Interviewer: How does an antibody grip a largely helical surface where greasy methionines sit among histidines and charged side chains? Our target is a MarR family winged helix-turn-helix transcriptional regulator from Streptomyces.

Its sequence: MTSRTTALDRLLTLAGRLTEVMERGMAERGLNRAQATLLMVLHHGGPTVQRGLSQALGVTPRHVTGLVDTLEAEGWVERRPHPTDRRASMVTLTTKGEAAVTTMNEERRNWAEQLFAKVPESELHTFIAILDTLDSCVAPKGEQPHCAS

The starting antibody Fv: VH: QVQLPESGPRLVKPSETLSLTCSVSGESSSSDGEYLTWIRQHPGKGLEWIGNIRENGDTYYSPSLKTRLTISIDTSKNQFYLRLNSATAADTAVYYCARSQGILTDKHKPYVRTRVWGQGTTVTVSS VL: DIVMTQSPLSLPVTPGEPASISCRSSQSLLTFNFVDILDWYLQKPGQSPQLLIYLARLRSSGVPDRFSGSGSGTYFTLKISRVEAEDVGVYYCMQTNETPPTFGQGTKVEIK

Computed backbone of the complex, before any changes:
Amino acid sequence: MTSRTTALDRLLTLAGRLTEVMERGMAERGLNRAQATLLMVLHHGGPTVQRGLSQALGVTPRHVTGLVDTLEAEGWVERRPHPTDRRASMVTLTTKGEAAVTTMNEERRNWAEQLFAKVPESELHTFIAILDTLDSCVAPKGEQPHCAS
Amino acid sequence: QVQLPESGPRLVKPSETLSLTCSVSGESSSSDGEYLTWIRQHPGKGLEWIGNIRENGDTYYSPSLKTRLTISIDTSKNQFYLRLNSATAADTAVYYCARSQGILTDKHKPYVRTRVWGQGTTVTVSS
Amino acid sequence: DIVMTQSPLSLPVTPGEPASISCRSSQSLLTFNFVDILDWYLQKPGQSPQLLIYLARLRSSGVPDRFSGSGSGTYFTLKISRVEAEDVGVYYCMQTNETPPTFGQGTKVEIK
């Protein structure tokens, strides 16, 4: 097993464990990944029509309608009138939704501090640079990798 | 409709203070997501973010300009201001004021979705 | 500072044909809350910049469907499915994931 093979195996194993921890944290709040992502899009983008959410999440309009209906019923989001199109509505975070996003972001920030607590700052910067280099080598399906020699 | 006229062109001598005023007109949402922003465009070059201010007075500055930079607001006049001390030739640019929409739950990150831009004013720093 | 690199810097186009502009960041723009913090602006000749695309793929109000954004992490693409004469100008990508917000160098789109 080469050093490169060892590094890849360790990365995949750690990524799997970290993903489980994050999904468990979302589940404790009653949210799955799709729901949490929808709330984050509204957090960063502000009020958004359902077609925009379909684009951002990469899912069908019917799927978005189901997500929004569930999130609205549970009080995370609400529909408000579109400012210029009276037939459309804007999906908007409620106070409950904003508080949840804020709390999740703070908890994740605190977890990152704990996770990297024993990693010197210089090594952390190097680690981030390596991850970004690797990211440039992993192309989405149907696209060319962007690794330069 | 929101309009953001900047004060007219300026010729500024090196070491002097560059001062600009942006008048804010039209309706604005006073929600927690709105910032007033300064951005500049260097001759023949791209855009550079300078800083922004919330209506409550909280400011966020570009680290490279922070020691020379003051952004302030006068809500009674619907104006906000840029002061850049100790001007140099590198400060020659078209200066835009703008409205940006932000997300406040990450207070260390300035917001930058900039939907409304002023027409720009040229400032030249030259002897 | 996050460095944003656009390609190409000059893009001559024929009306009716597709066009594509890329933007690469020196750091990932995907936040740990699953959203890419990348915007696209268009500055038409003699005008101020205008917001075109935000969060990598959402069209701003009034932006035609022929504009689309894609990509994630460190590599992003703006596509125009059928270029029109009014689409000429300089296109900028911008990140706001880290302070200070930074722009790409610009891509000048002009008619052949």

Designer: Every structure and binding effect here is a computed estimate that experiments would have to confirm. Numbering runs sequentially along each chain, and "heavy" and "light" mark antibody residues.

Interviewer: We begin with heavy R113->Q + light N33->K. The CDR-H3 arginine hydrogen-bonds to target G45's backbone, and the CDR-L1 asparagine rests against target M40. Is this an upgrade?

Designer: No, it's a predicted downgrade, so we keep the starting design. No reliable pose emerges. Losing that bond or putting charge beside methionine could be responsible.

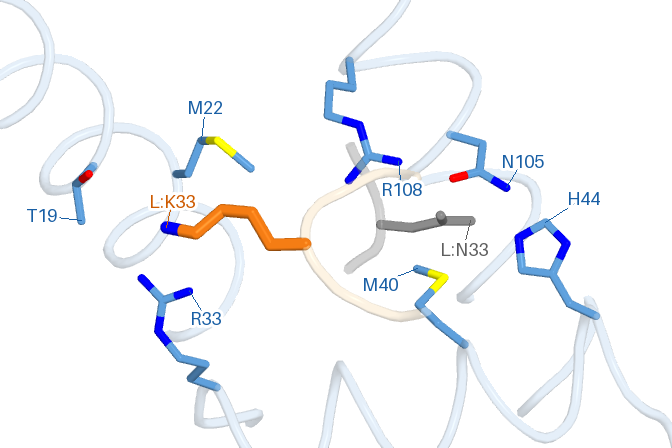
Light N33->K is overlaid on the earlier pose near target M22, R33 and M40, with the old side chain gray, the new orange and target residues blue. Here and below, any dashes link polar atoms that lie close in one sampled model; the text follows the consensus of the predictions, so the two can differ.

Interviewer: Next is heavy I103->S + heavy P110->I, in CDR-H3. The isoleucine touches target H43, while the proline has no steady contact. Is the variant expected to bind less well?

Designer: No, better binding is predicted, and this becomes the current lead. Serine still touches target H43 and adds a hydrogen bond, while heavy Y111 gains contact with target H44. Heavy I110 makes no steady contact, so serine is the likelier contributor, though neither swap is isolated.

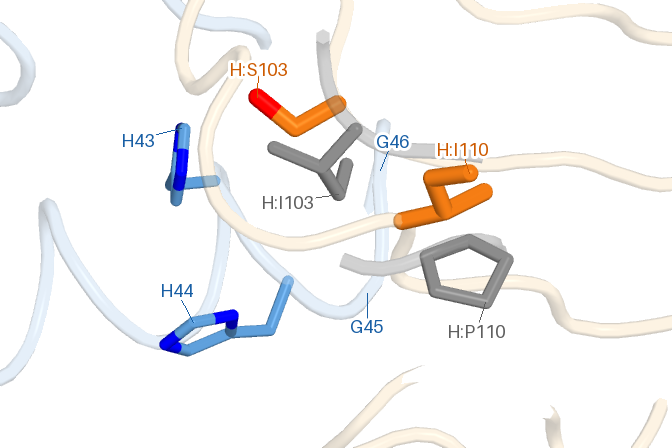
Heavy I103->S + heavy P110->I appears with target H43, H44, G45 and G46.

Interviewer: Take light N33->F + light T96->R. The asparagine meets target M40, and the CDR-L3 threonine has no lasting contact. Is the predicted effect on affinity positive, negative, or null?

Designer: Strongly positive in the prediction, and both swaps carry forward. Phenylalanine spreads across target M26, A36, T37 and M40, a largely nonpolar helical patch that plausibly suits a ring. Arginine hydrogen-bonds to target H44's backbone. Either or both could drive the gain.

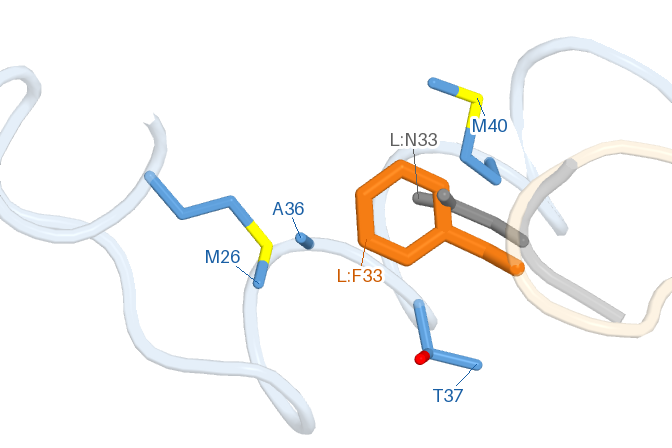
Light N33->F is shown with target M26, A36, T37 and M40.

Interviewer: Heavy D106->Y + light Y54->D replaces a CDR-H3 aspartate salt-bridged to target R109 and a framework tyrosine lying against target G45. Is modelled binding better, or not?

Designer: Not. It's predicted to be far worse, so the current lead stands. There's no dependable pose, but breaking the charge pair and trading a ring for a carboxylate are both plausible costs.

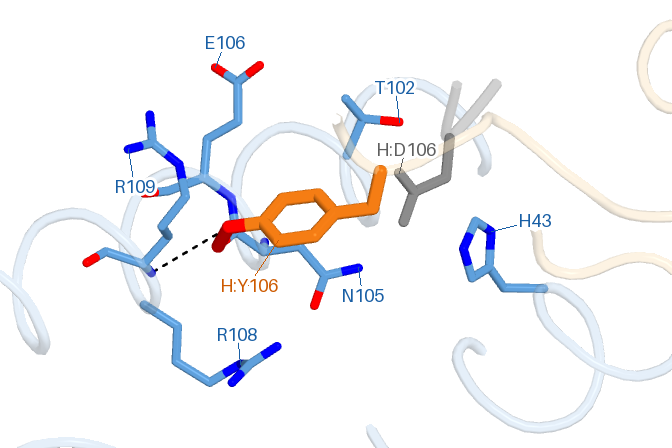
Heavy D106->Y is drawn with target residues including E106, R108 and R109.

Interviewer: This round is light V35->I, in CDR-L1, where valine touches target H44. Is it an upgrade over the current lead?

Designer: Yes, a predicted upgrade, and we keep it. Isoleucine reaches target M40 and V41 as well as H44. Its extra carbon probably fills nonpolar space, outweighing a lost backbone hydrogen bond from light T74 to target D135.

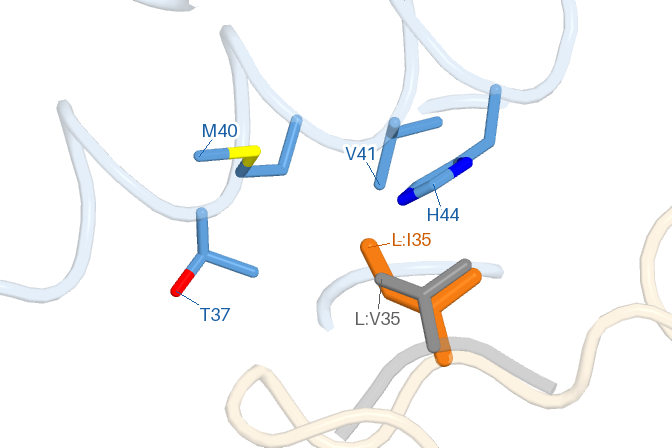
Light V35->I appears with target T37, M40, V41 and H44.

Interviewer: Consider heavy T105->G + light F32->S. The CDR-H3 threonine hydrogen-bonds to target T102, and the CDR-L1 phenylalanine contacts target M22 and R108. Is this variant expected to bind less well than the current lead?

Designer: No, comparable binding is expected, and neither swap is kept. Glycine loses the contact and serine only grazes target R108. New hydrogen bonds may compensate: heavy S103 to target H43 through their backbones, and light S61 to target H82.

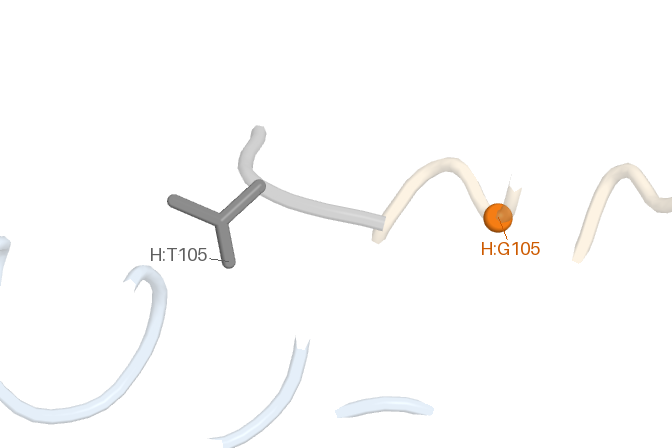
Heavy T105->G is shown with the old binder overlaid on the new pose and no target residue close enough to draw.

Interviewer: Heavy L104->P + heavy V112->P changes two CDR-H3 residues without steady target contacts. Is the effect positive, negative, or null?

Designer: Null, as computed, so the current lead stays. Heavy P104 brushes target E98, heavy P112 remains unengaged, and heavy T105 gains a backbone hydrogen bond to target T102. The loop seems to tolerate both prolines.

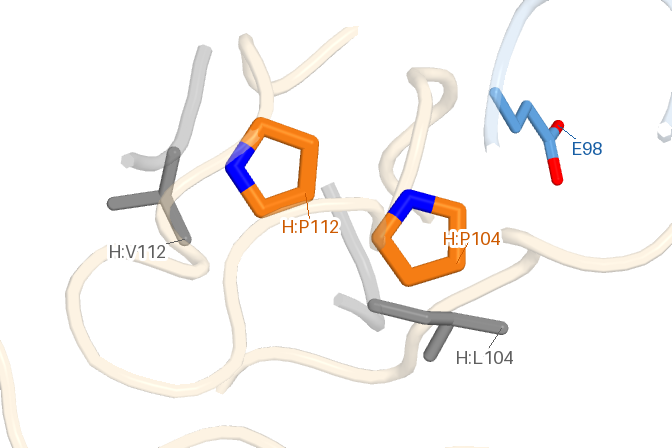
Heavy L104->P + heavy V112->P is drawn with target E98.

Interviewer: Now heavy R113->W + light R57->K. The heavy arginine bonds to target G45's backbone. The light one, in CDR-L2, leans on target Q55 and bonds to it through its own backbone. Is computed binding better, or not?

Designer: Not better. Predicted binding is about unchanged, and we keep both arginines. Both hydrogen bonds survive, while tryptophan adds packing against target G45 and lysine gives it up at Q55. Those changes may cancel.

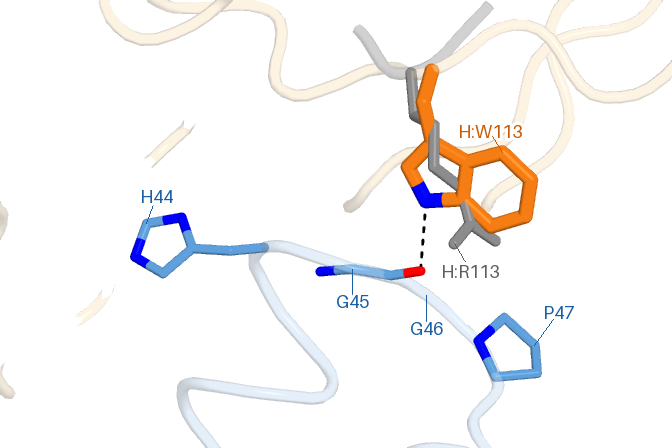
Heavy R113->W appears with target H44, G45, G46 and P47.

Interviewer: What about light F32->W + light L58->I? Phenylalanine contacts target M22 and R108, and the CDR-L2 leucine meets target G52, Q55 and A56. Is that an upgrade?

Designer: Yes, it's a modelled upgrade and becomes the current lead. Tryptophan keeps both contacts and adds target M40 and M104. Isoleucine trades target Q55 for T48. Light Y54 gains a hydrogen bond to target T48, while light R57 loses its bond to target Q55. Broader methionine coverage may help, but I can't separate the swaps.

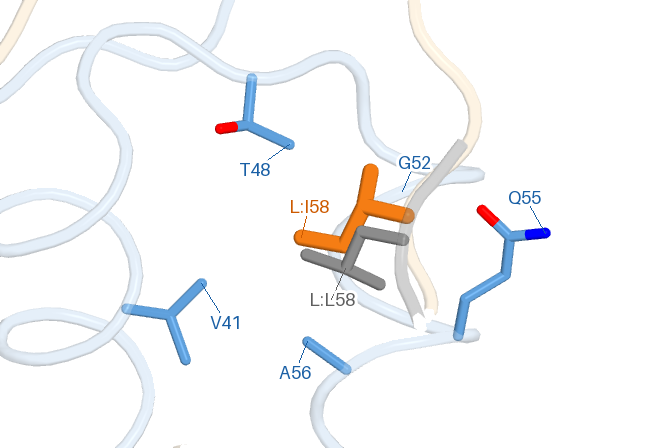
Light L58->I is shown with target V41, T48, G52, Q55 and A56.

Interviewer: Here is heavy L104->P alone, where leucine still lacks a steady partner. Is it predicted to bind less well?

Designer: No, comparable binding is expected, so leucine stays. Proline again skims target E98, heavy T105 shifts from target H43 to E98, and heavy H108 meets target R109. This looks like a peripheral rearrangement with little net effect.

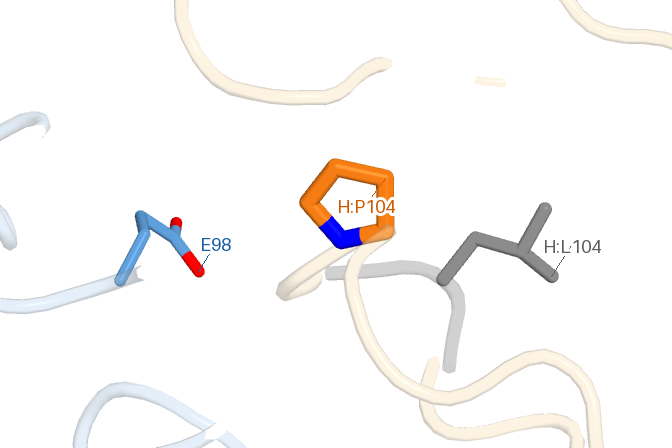
Heavy L104->P appears with target E98.

Interviewer: In heavy Y111->T + heavy R115->G, both in CDR-H3, the tyrosine rests on target H44 and the arginine has no stable contact. Positive, negative, or null?

Designer: Null by prediction, and neither carries forward. Threonine scarcely reaches target H44, glycine stays unengaged, and heavy S103 loses its backbone bond to target H43. Those contacts appear dispensable here.

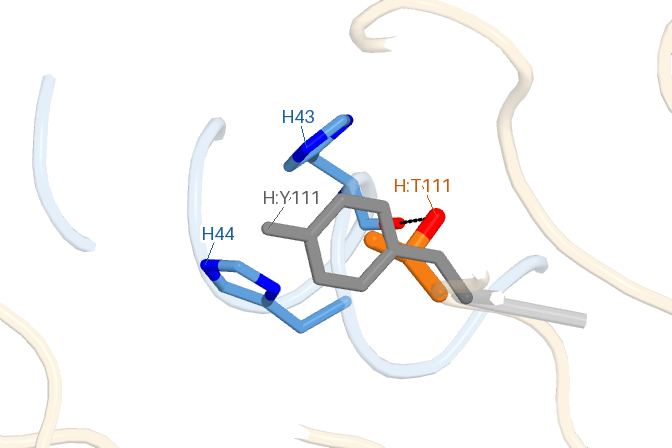
Heavy Y111->T is drawn with target H43 and H44.

Interviewer: Take heavy D32->L + light L55->E. The CDR-H1 aspartate grazes target R80, and the CDR-L2 leucine sits against target V41, H44 and G45. Is predicted binding better, or not?

Designer: Not. It's computed to be much worse, and the current lead holds. The pose shifts, neither new residue makes steady contact, and heavy Q101 and Y111 lose target P47 and H44, respectively. I suspect the cost of burying glutamate where leucine fits, though the heavy swap may contribute.

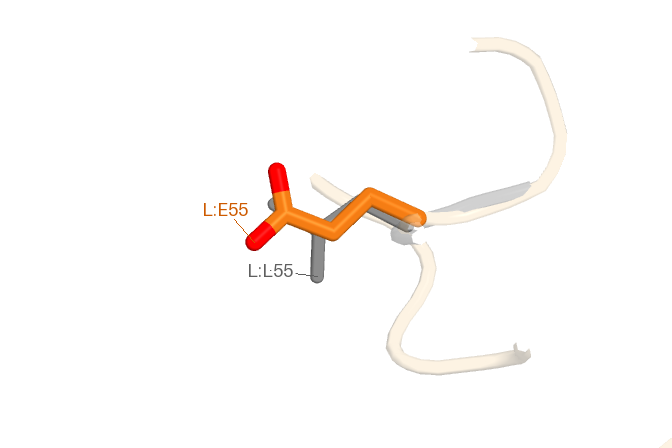
Light L55->E is shown with the old binder overlaid on the new pose and no target residue within drawing range.

Interviewer: With light Y54->W + light S61->P, the tyrosine touches target G45 and hydrogen-bonds to T48, while the CDR-L2 serine bonds to target H82. Is this an upgrade?

Designer: No, it's a predicted downgrade and is dropped. Tryptophan touches target G45 and T48, but both hydrogen bonds disappear, as does light L55's contact with target G45. Losing one or both hydroxyls probably matters.

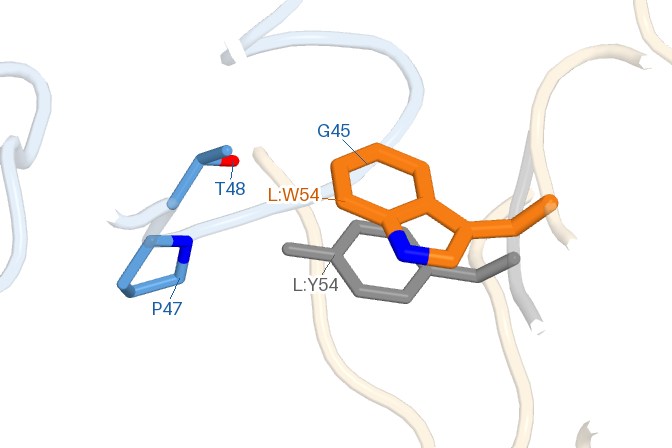
Light Y54->W appears with target G45, P47 and T48.

Interviewer: Light R96->Y replaces the arginine bonded to target H44's backbone. Is the variant expected to bind less well?

Designer: Yes, it's predicted to bind more weakly, so arginine stays. Tyrosine only brushes target H44, heavy S103 loses its packing and backbone bond with target H43, and heavy Q101 leaves target P47. Arginine's long, flexible hydrogen-bond donor may steady this region in a way threonine and tyrosine don't.

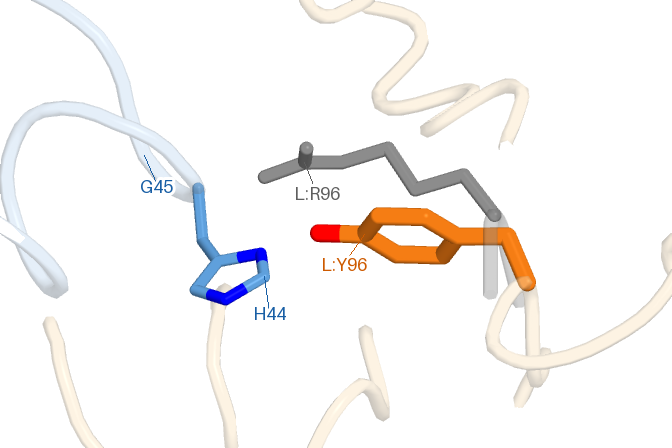
Light R96->Y is drawn with target H44 and G45.

Interviewer: Which design comes out best?

Designer: The one carrying heavy I103->S + heavy P110->I + light F32->W + light N33->F + light V35->I + light L58->I + light T96->R. It's predicted to bind far better than the start, with a confidently modelled interface.

Its sequence: VH: QVQLPESGPRLVKPSETLSLTCSVSGESSSSDGEYLTWIRQHPGKGLEWIGNIRENGDTYYSPSLKTRLTISIDTSKNQFYLRLNSATAADTAVYYCARSQGSLTDKHKIYVRTRVWGQGTTVTVSS VL: DIVMTQSPLSLPVTPGEPASISCRSSQSLLTWFFIDILDWYLQKPGQSPQLLIYLARIRSSGVPDRFSGSGSGTYFTLKISRVEAEDVGVYYCMQRNETPPTFGQGTKVEIK

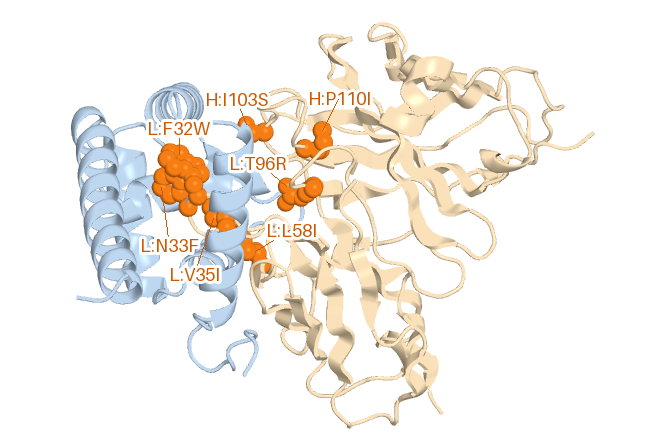
The whole final complex shows the target pale blue, the binder pale orange and side chains differing from the start as orange spheres.

Interviewer: So what does this target want from a binder?

Designer: The predictions favor generous nonpolar side chains around target M40: aromatics at light 32 and 33, and isoleucine at light 35. Leucine at light 55 and isoleucine at light 58 continue that surface toward target A56. The predictions also favor hydrogen-bond donors: heavy S103 for target H43, light R96 for target H44's backbone, and light Y54 for target T48. Of these, only light I35 and R96 have support from single swaps.

Heavy 104, 111, 112 and 115 seem tolerant. The paired swaps argue against adding charge at light 33, 54 or 55, removing heavy D106's charge, or giving up the hydroxyls at light 54 and 61 together.